How do you grip a surface that mixes carboxylates with hydrophobic side chains? Charged groups need partners to make up for the water they lose on burial, while the nonpolar ones need a close fit. That is the problem at this site, which is mostly beta strand, on a cupin domain-containing protein from a Pseudomonadota bacterium. The binder is a nanobody, numbered sequentially along its chain, as is the target.

Target: MAICSGHTMEKQMFANKITIFCVAMSFAVTAHQTYSQAPVTMPEMMVYDLDAVEANERGGMVARTISAATIRVTHAEWAAGSRVPNHNHPDEHIIYVIEGRMRAFSGEQETVVEAGQFIVYPAYVPHRHEYLEDTVTIAVSGPGRTEGGPPPR

Starting nanobody: QVQLVESGGGLVQPGGSLRLSCAASGFTIKGYYMGWYRQAPGKQRELVARFGIANRLDYADSVKGRFTISGDNAKNTVYLQMNSLKPEDTAVYYCNAIKRPTLIGGERPEYWGQGTQVTVSS

Predicted starting complex, target first:
Amino acid sequence: MAICSGHTMEKQMFANKITIFCVAMSFAVTAHQTYSQAPVTMPEMMVYDLDAVEANERGGMVARTISAATIRVTHAEWAAGSRVPNHNHPDEHIIYVIEGRMRAFSGEQETVVEAGQFIVYPAYVPHRHEYLEDTVTIAVSGPGRTEGGPPPR
Amino acid sequence: QVQLVESGGGLVQPGGSLRLSCAASGFTIKGYYMGWYRQAPGKQRELVARFGIANRLDYADSVKGRFTISGDNAKNTVYLQMNSLKPEDTAVYYCNAIKRPTLIGGERPEYWGQGTQVTVSS
Repeated sequence: MAICSGHTMEKQMFANKITIFCVAMSFAVTAHQTYSQAPVTMPEMMVYDLDAVEANERGGMVARTISAATIRVTHAEWAAGSRVPNHNHPDEHIIYVIEGRMRAFSGEQETVVEAGQFIVYPAYVPHRHEYLEDTVTIAVSGPGRTEGGPPPR
Repeated sequence: QVQLVESGGGLVQPGGSLRLSCAASGFTIKGYYMGWYRQAPGKQRELVARFGIANRLDYADSVKGRFTISGDNAKNTVYLQMNSLKPEDTAVYYCNAIKRPTLIGGERPEYWGQGTQVTVSS
């Protein structure tokens, strides 16, 4: 290591820092692996079998939710005549209809989402559903639908 | 090796009772719509009782109040309790399993048992 060579001004500064530099050189000889960081727990790649996910049941609905760090996916079965009351949430909410028909309401807008179609509710937009027949859906949302709290306002 | 094995059929007098069992192997019943169908000679197979969508219990009108479907996930078994049996309940009873919809365009396997005879006669 030719670090100790230097100019006249550097020699004056070196007098006060020689202890640190010599300790660093001794440390560099013995510890070329000088960096350490606190261990980081990394999320693993996970495979879920939907049949193994615990169901959340209420009258007219059976739902299974997979919660990743930033995304939640819910598979739900809805008996005909079931309803989801008007609500909103901070995250965008996408619903795909696997089978059946869902009537969606948002403000004065009303539409029917059929099997093979997606509907997107922008963040905070109030919406509600009625299930016109036995219906199966996959819903995707972000972390604002977590148990962490109600939507702001 | 998927298998549905029915048991509990037999000969019974009108007004009597029977309990059918359907033991499933090769799959877990909670992932399927499990049910009982029956077929009398010369007739089409008809639904008797089923765990349907959202775990709704579906019964044929002719058996409501007399028959009860139940399940035991730990034993991977579905039951049909048949009370107040009538001669028109005479049929071969079949256990059925249809995979719950889980994917767009995905396969929905359907399985049938071999059947068990129920005969109601004086």

All structures and outcomes here are computed predictions, and none is measured. Each variant is built on the running best and compared with it.

It would seem that L103F leaves predicted affinity for the target about where it was. The CDR3 leucine only grazes target I98, and the phenylalanine finds no lasting contact, so there is probably little at stake in this swap. The starting design remains the running best.

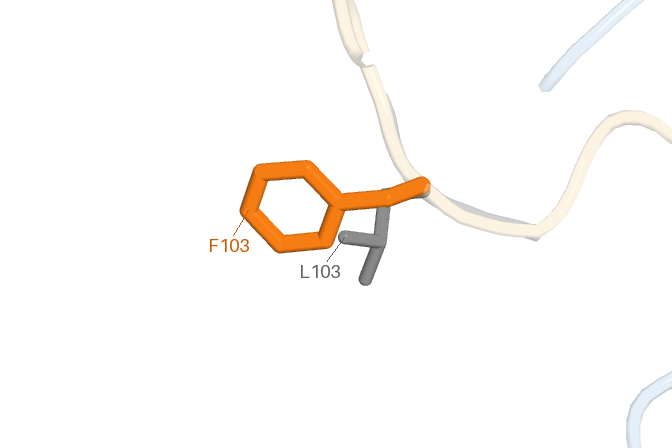
L103F, with no target residue near enough to draw; close-ups show old side chains in gray, new ones in orange and target residues in blue. In every panel, a dashed line is a polar contact in that particular model; some don't hold up in repeat predictions, and the text doesn't count them.

The K30S, I53T variant is predicted to bind the target better. In CDR1, K30 only brushes target D51 and R64, whereas serine hydrogen bonds to the D51 backbone and, through its own backbone, to R64. In CDR2, I53 rests against target E77, D134 and T135; threonine keeps only D134, but neighboring binder A54 picks up target W78 and A79. Smaller side chains may let the loops settle closer, though I can't divide the credit. Both mutations carry forward.

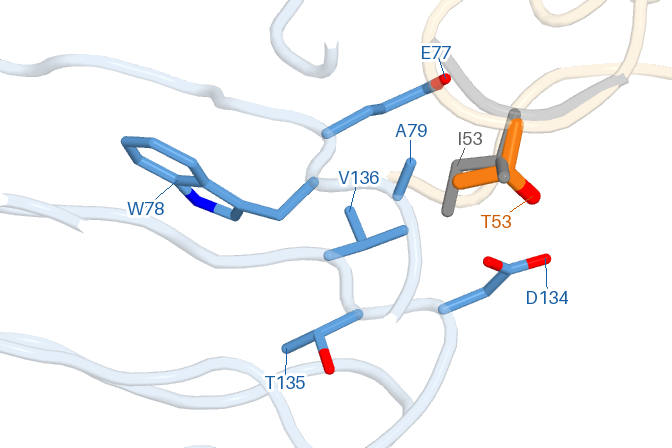
I53T with target E77, W78, A79, D134, T135 and V136.

With T102W, the binder is expected to bind more tightly. The CDR3 threonine just skims target L50, H75, I98 and I138. Tryptophan lies against L50, R64 and H75 and hydrogen bonds to D51. An indole plausibly suits this mixed patch because it offers a broad face for packing plus an NH for a polar partner. W102 joins the running best.

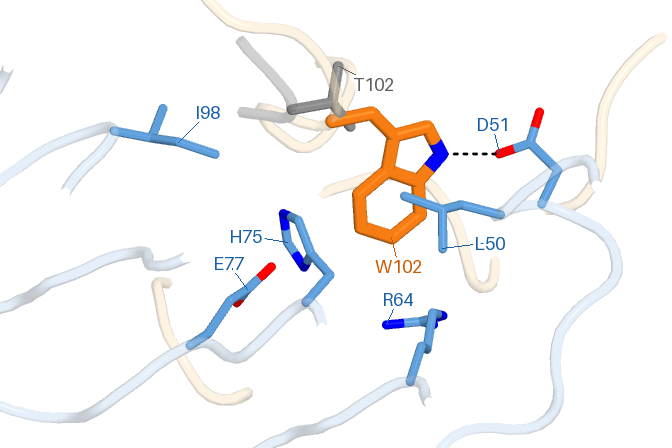
T102W with target L50, D51, R64, H75, E77 and I98.

For A54Y with R56S, the predicted outcome is a large loss. Binder A54 nestles among target G60, M61, E77, W78 and A79, with a backbone hydrogen bond to E77, while binder R56 forms a salt bridge with D134. The variant has no reliable docked structure. Tyrosine may be too bulky and serine cannot supply the charge, so either could be responsible. Neither is kept.

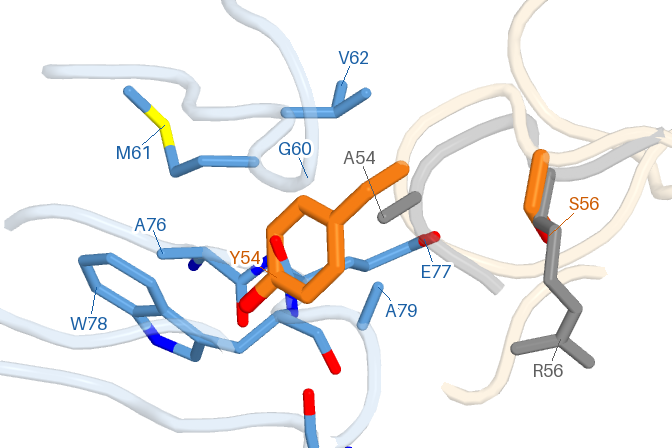
A54Y and R56S laid onto the earlier pose, with target residues including G60, M61, E77, W78 and A79.

With A54T and P101K, predicted affinity falls sharply, and the binding mode becomes uncertain. Threonine adds a branch to the snug CDR2 position. Lysine replaces a CDR3 proline that sits against target E99 and V136 and hydrogen bonds to H75 through its backbone. Crowding and a change in loop shape are both plausible, and the pair is dropped.

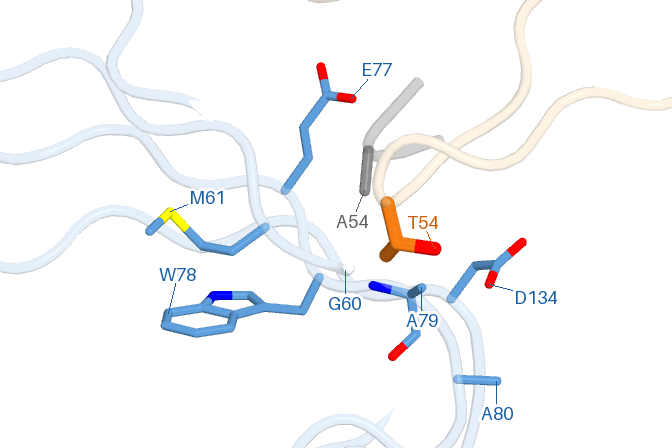
A54T laid onto the earlier pose, with target residues including G60, M61, E77, W78 and A79.

The computed binding call for R108K is a loss. Both the CDR3 arginine and its replacement form a salt bridge with target E99, so the contacts don't explain the difference. Arginine's longer reach and flat guanidinium may engage the carboxylate better. R108 stays.

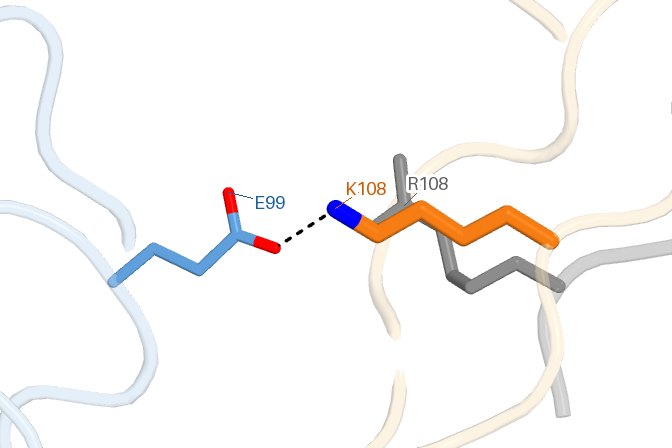
R108K with target E99.

It would seem that P101A leaves predicted affinity far lower, with no dependable placement on the target. Alanine still has a carbonyl to offer target H75, but lacks the ring that meets E99 and V136 and restrains the backbone. I infer that proline both fills this spot and shapes CDR3, which would also fit the result with lysine. P101 is retained.

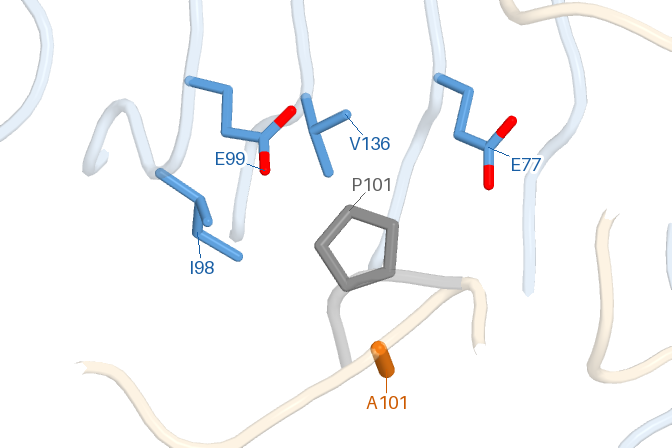
P101A laid onto the earlier pose, with target E77, I98, E99 and V136.

The N55D variant is predicted to bind about as well. The CDR2 asparagine hydrogen bonds to target E57 and leans on E57 and V62. Aspartate keeps the V62 contact, loses the hydrogen bond and puts negative charge near target E57 and E77. That sounds costly, but the bond from binder S30 to the target D51 backbone reappears and might compensate. The running best keeps N55.

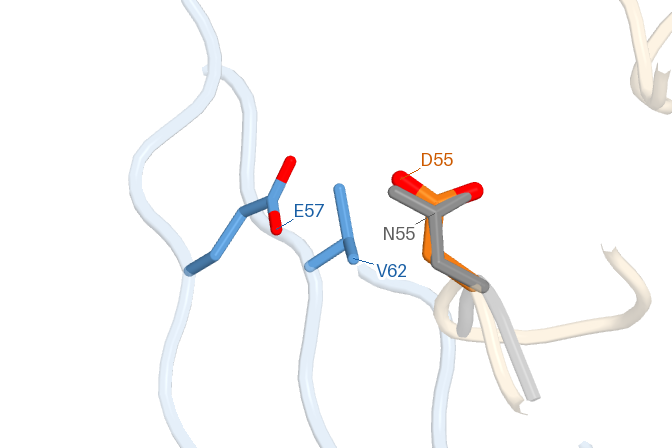
N55D with target E57 and V62.

With R100E, the binder is expected to bind much less tightly. R100 in CDR3 lies against target E77 and forms a salt bridge with it, despite having the positive target R64 nearby. The glutamate variant cannot be placed with confidence. Swapping attraction to E77 for repulsion probably outweighs any benefit near R64, and R100 stays.

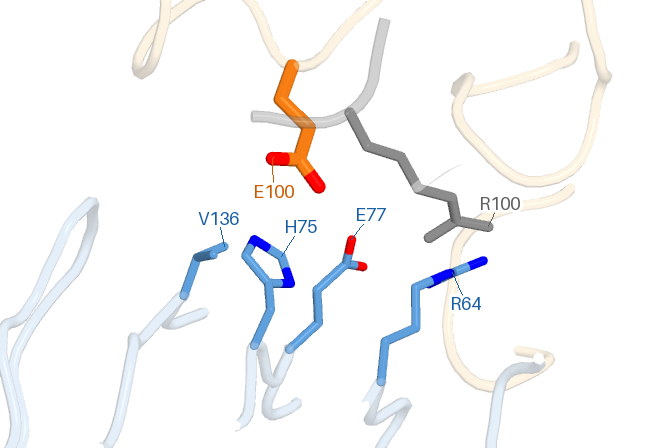
R100E laid onto the earlier pose, with target R64, H75, E77 and V136.

For L57K with L103F, the predicted outcome is an improvement. Binder position 57 in CDR2 makes no persistent contact as either residue, position 103 only grazes target I98 either way, and binder A54 loses its contact with target G60. None of that explains a gain. Extra positive charge may suit this acidic site, but L103F was neutral only on an earlier background, so lysine can't take sole credit. Both enter the running best.

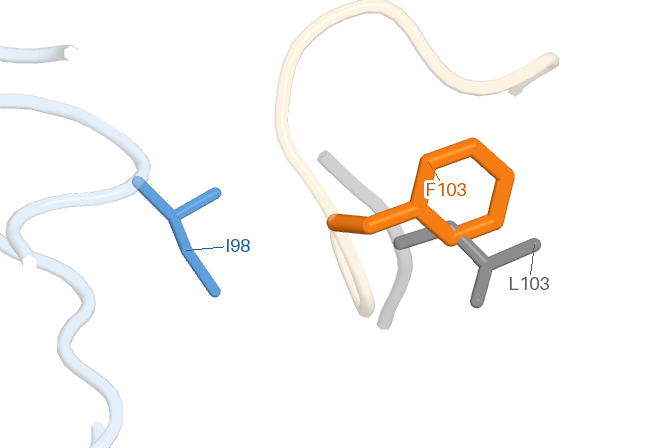
L103F with target I98.

With R56Y and P101E, predicted affinity falls steeply, and no convincing complex emerges. Tyrosine gives up the CDR2 salt bridge to target D134. Glutamate removes the proline's fit against target E99 and V136 and brings like charge toward E99. Given P101A, losing proline could be enough, so this says little about position 56. Both are discarded.

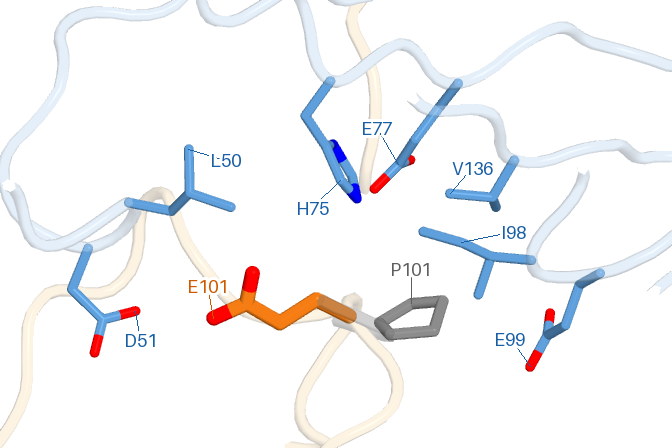
P101E laid onto the earlier pose, with target residues including H75, E77, E99 and V136.

The computed call for W102T with I104L is a loss. Threonine gives up the tryptophan's packing and its hydrogen bond to target D51, leaving only faint contact with H75 and I98. Further along CDR3, isoleucine rests on target Y96, while leucine holds no stable contact. Binder S30 regains its bond to the D51 backbone, evidently not enough. The result agrees with the earlier gain from tryptophan, though leucine's share is unknown. Neither is kept.

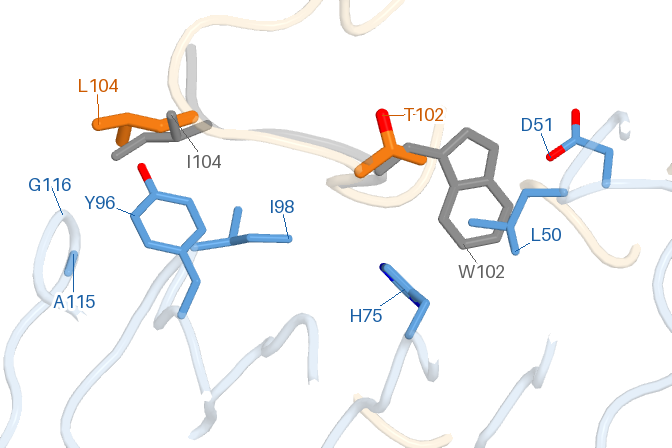
W102T and I104L with target L50, D51, H75, Y96, I98, A115 and G116.

It would seem that G52N with R108L leaves predicted affinity far lower, and the pose is unresolved. The CDR2 glycine only brushes target E77, but may leave room or allow a backbone shape that asparagine cannot. Leucine cannot form the arginine's salt bridge to target E99, a likely cost given that even lysine falls short there. The running best is unchanged.

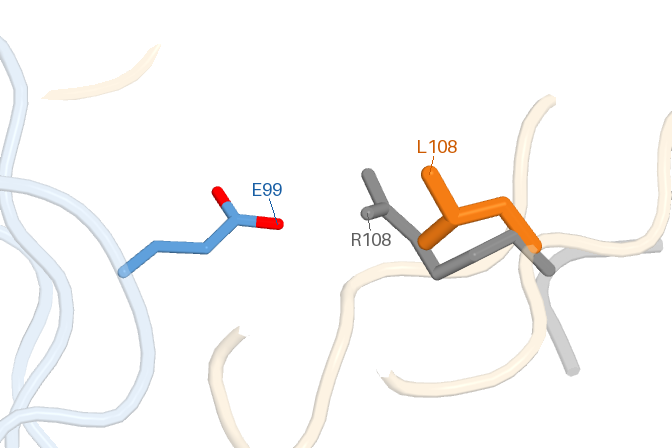
R108L laid onto the earlier pose, with target E99.

The Y33H, A54M variant is predicted to bind far worse, with no trustworthy docking. Y33 in CDR1 both contacts target E77 and hydrogen bonds to it, and the shorter histidine may not reach. Methionine has to fit where alanine meets target M61, E77, W78 and A79. Every enlargement of A54 so far accompanies a large loss, which suggests tight space, but each comes with a second mutation. Y33 and A54 stay.

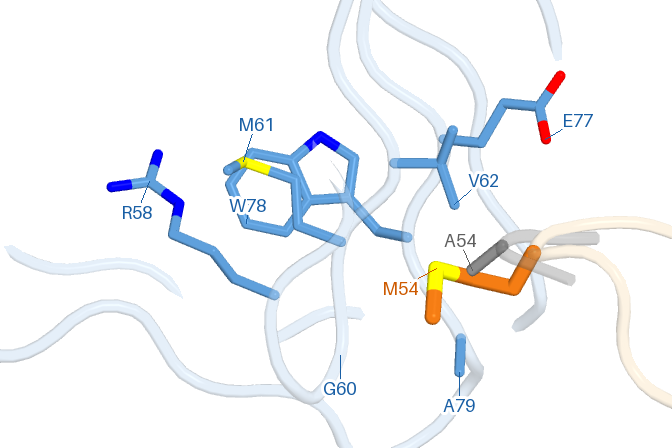
A54M with target R58, G60, M61, V62, E77, W78 and A79.

With K99T and R100Y, the binder is expected to bind much less tightly, and its position is again uncertain. Binder K99 pairs with target D51 and binder R100 with target E77, and neither replacement can form a salt bridge. Losing positive charge is a likely cause, consistent with R100E, but K99's own contribution isn't separated. The pair is set aside.

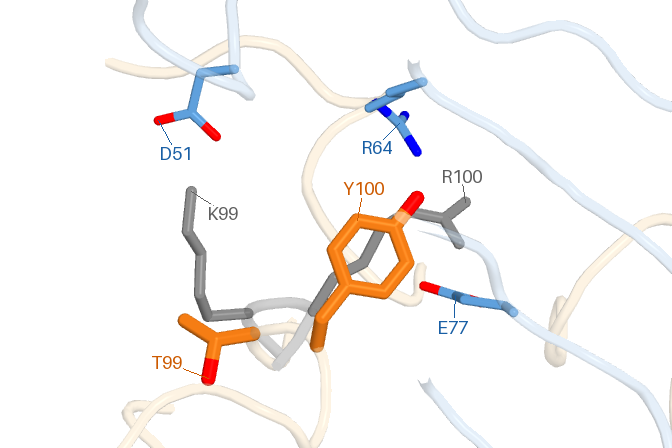
K99T and R100Y laid onto the earlier pose, with target D51, R64 and E77.

For N55G with W102T, the predicted outcome is a large loss. Glycine gives up the contacts with target E57 and hardly reaches V62, while threonine keeps only L50 of the tryptophan's partners. Binder A54 also loses target M61, although binder S30 regains the D51 backbone. Removing tryptophan probably accounts for part of the drop. Since aspartate is tolerated at binder position 55, any cost from glycine may reflect lost packing or a looser loop more than the missing hydrogen bond. Neither mutation is kept.

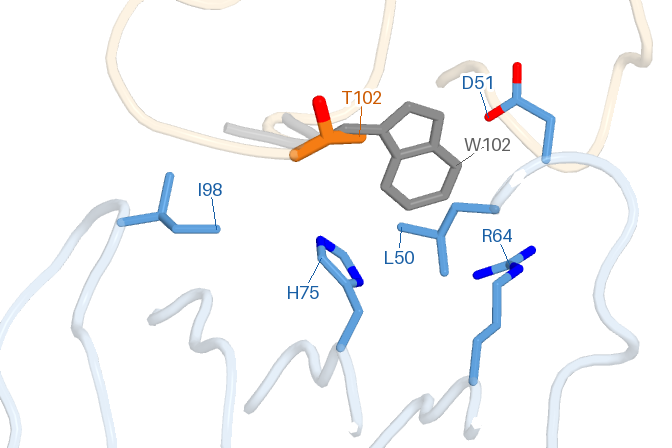
W102T with target L50, D51, R64, H75 and I98.

The overall best therefore carries K30S, I53T, L57K, T102W and L103F. It is predicted to bind far better than the starting design, with moderate confidence in the modelled interface.

Final nanobody: QVQLVESGGGLVQPGGSLRLSCAASGFTISGYYMGWYRQAPGKQRELVARFGTANRKDYADSVKGRFTISGDNAKNTVYLQMNSLKPEDTAVYYCNAIKRPWFIGGERPEYWGQGTQVTVSS

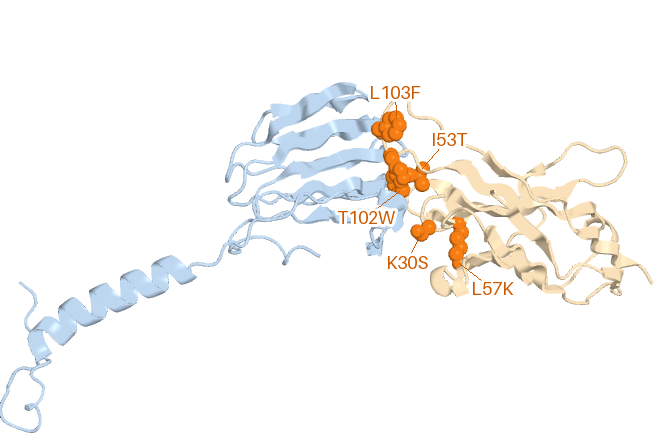
The final complex, with the target in pale blue, the binder in pale orange and side chains changed from the start as orange spheres.

So what does this target want? The predictions favor a binder that answers its carboxylates with positive charge and fills the mixed patch around target L50, D51, R64 and H75. Single mutations give the clearest support in CDR3: proline at 101, tryptophan at 102, arginine at 100 facing target E77, and arginine over lysine at 108 facing target E99.

On weaker evidence from paired mutations, they favor keeping binder K99 for target D51, R56 for D134, Y33 for E77 and I104 for Y96. The same caveat applies to small residues at binder positions 52 and 54, S30 with T53, and K57 with F103. Binder position 55 takes asparagine or aspartate about equally well. What the predictions discourage is replacing P101, shrinking W102 to threonine, putting an acid at 100 and, more tentatively, removing the other salt bridges or crowding A54.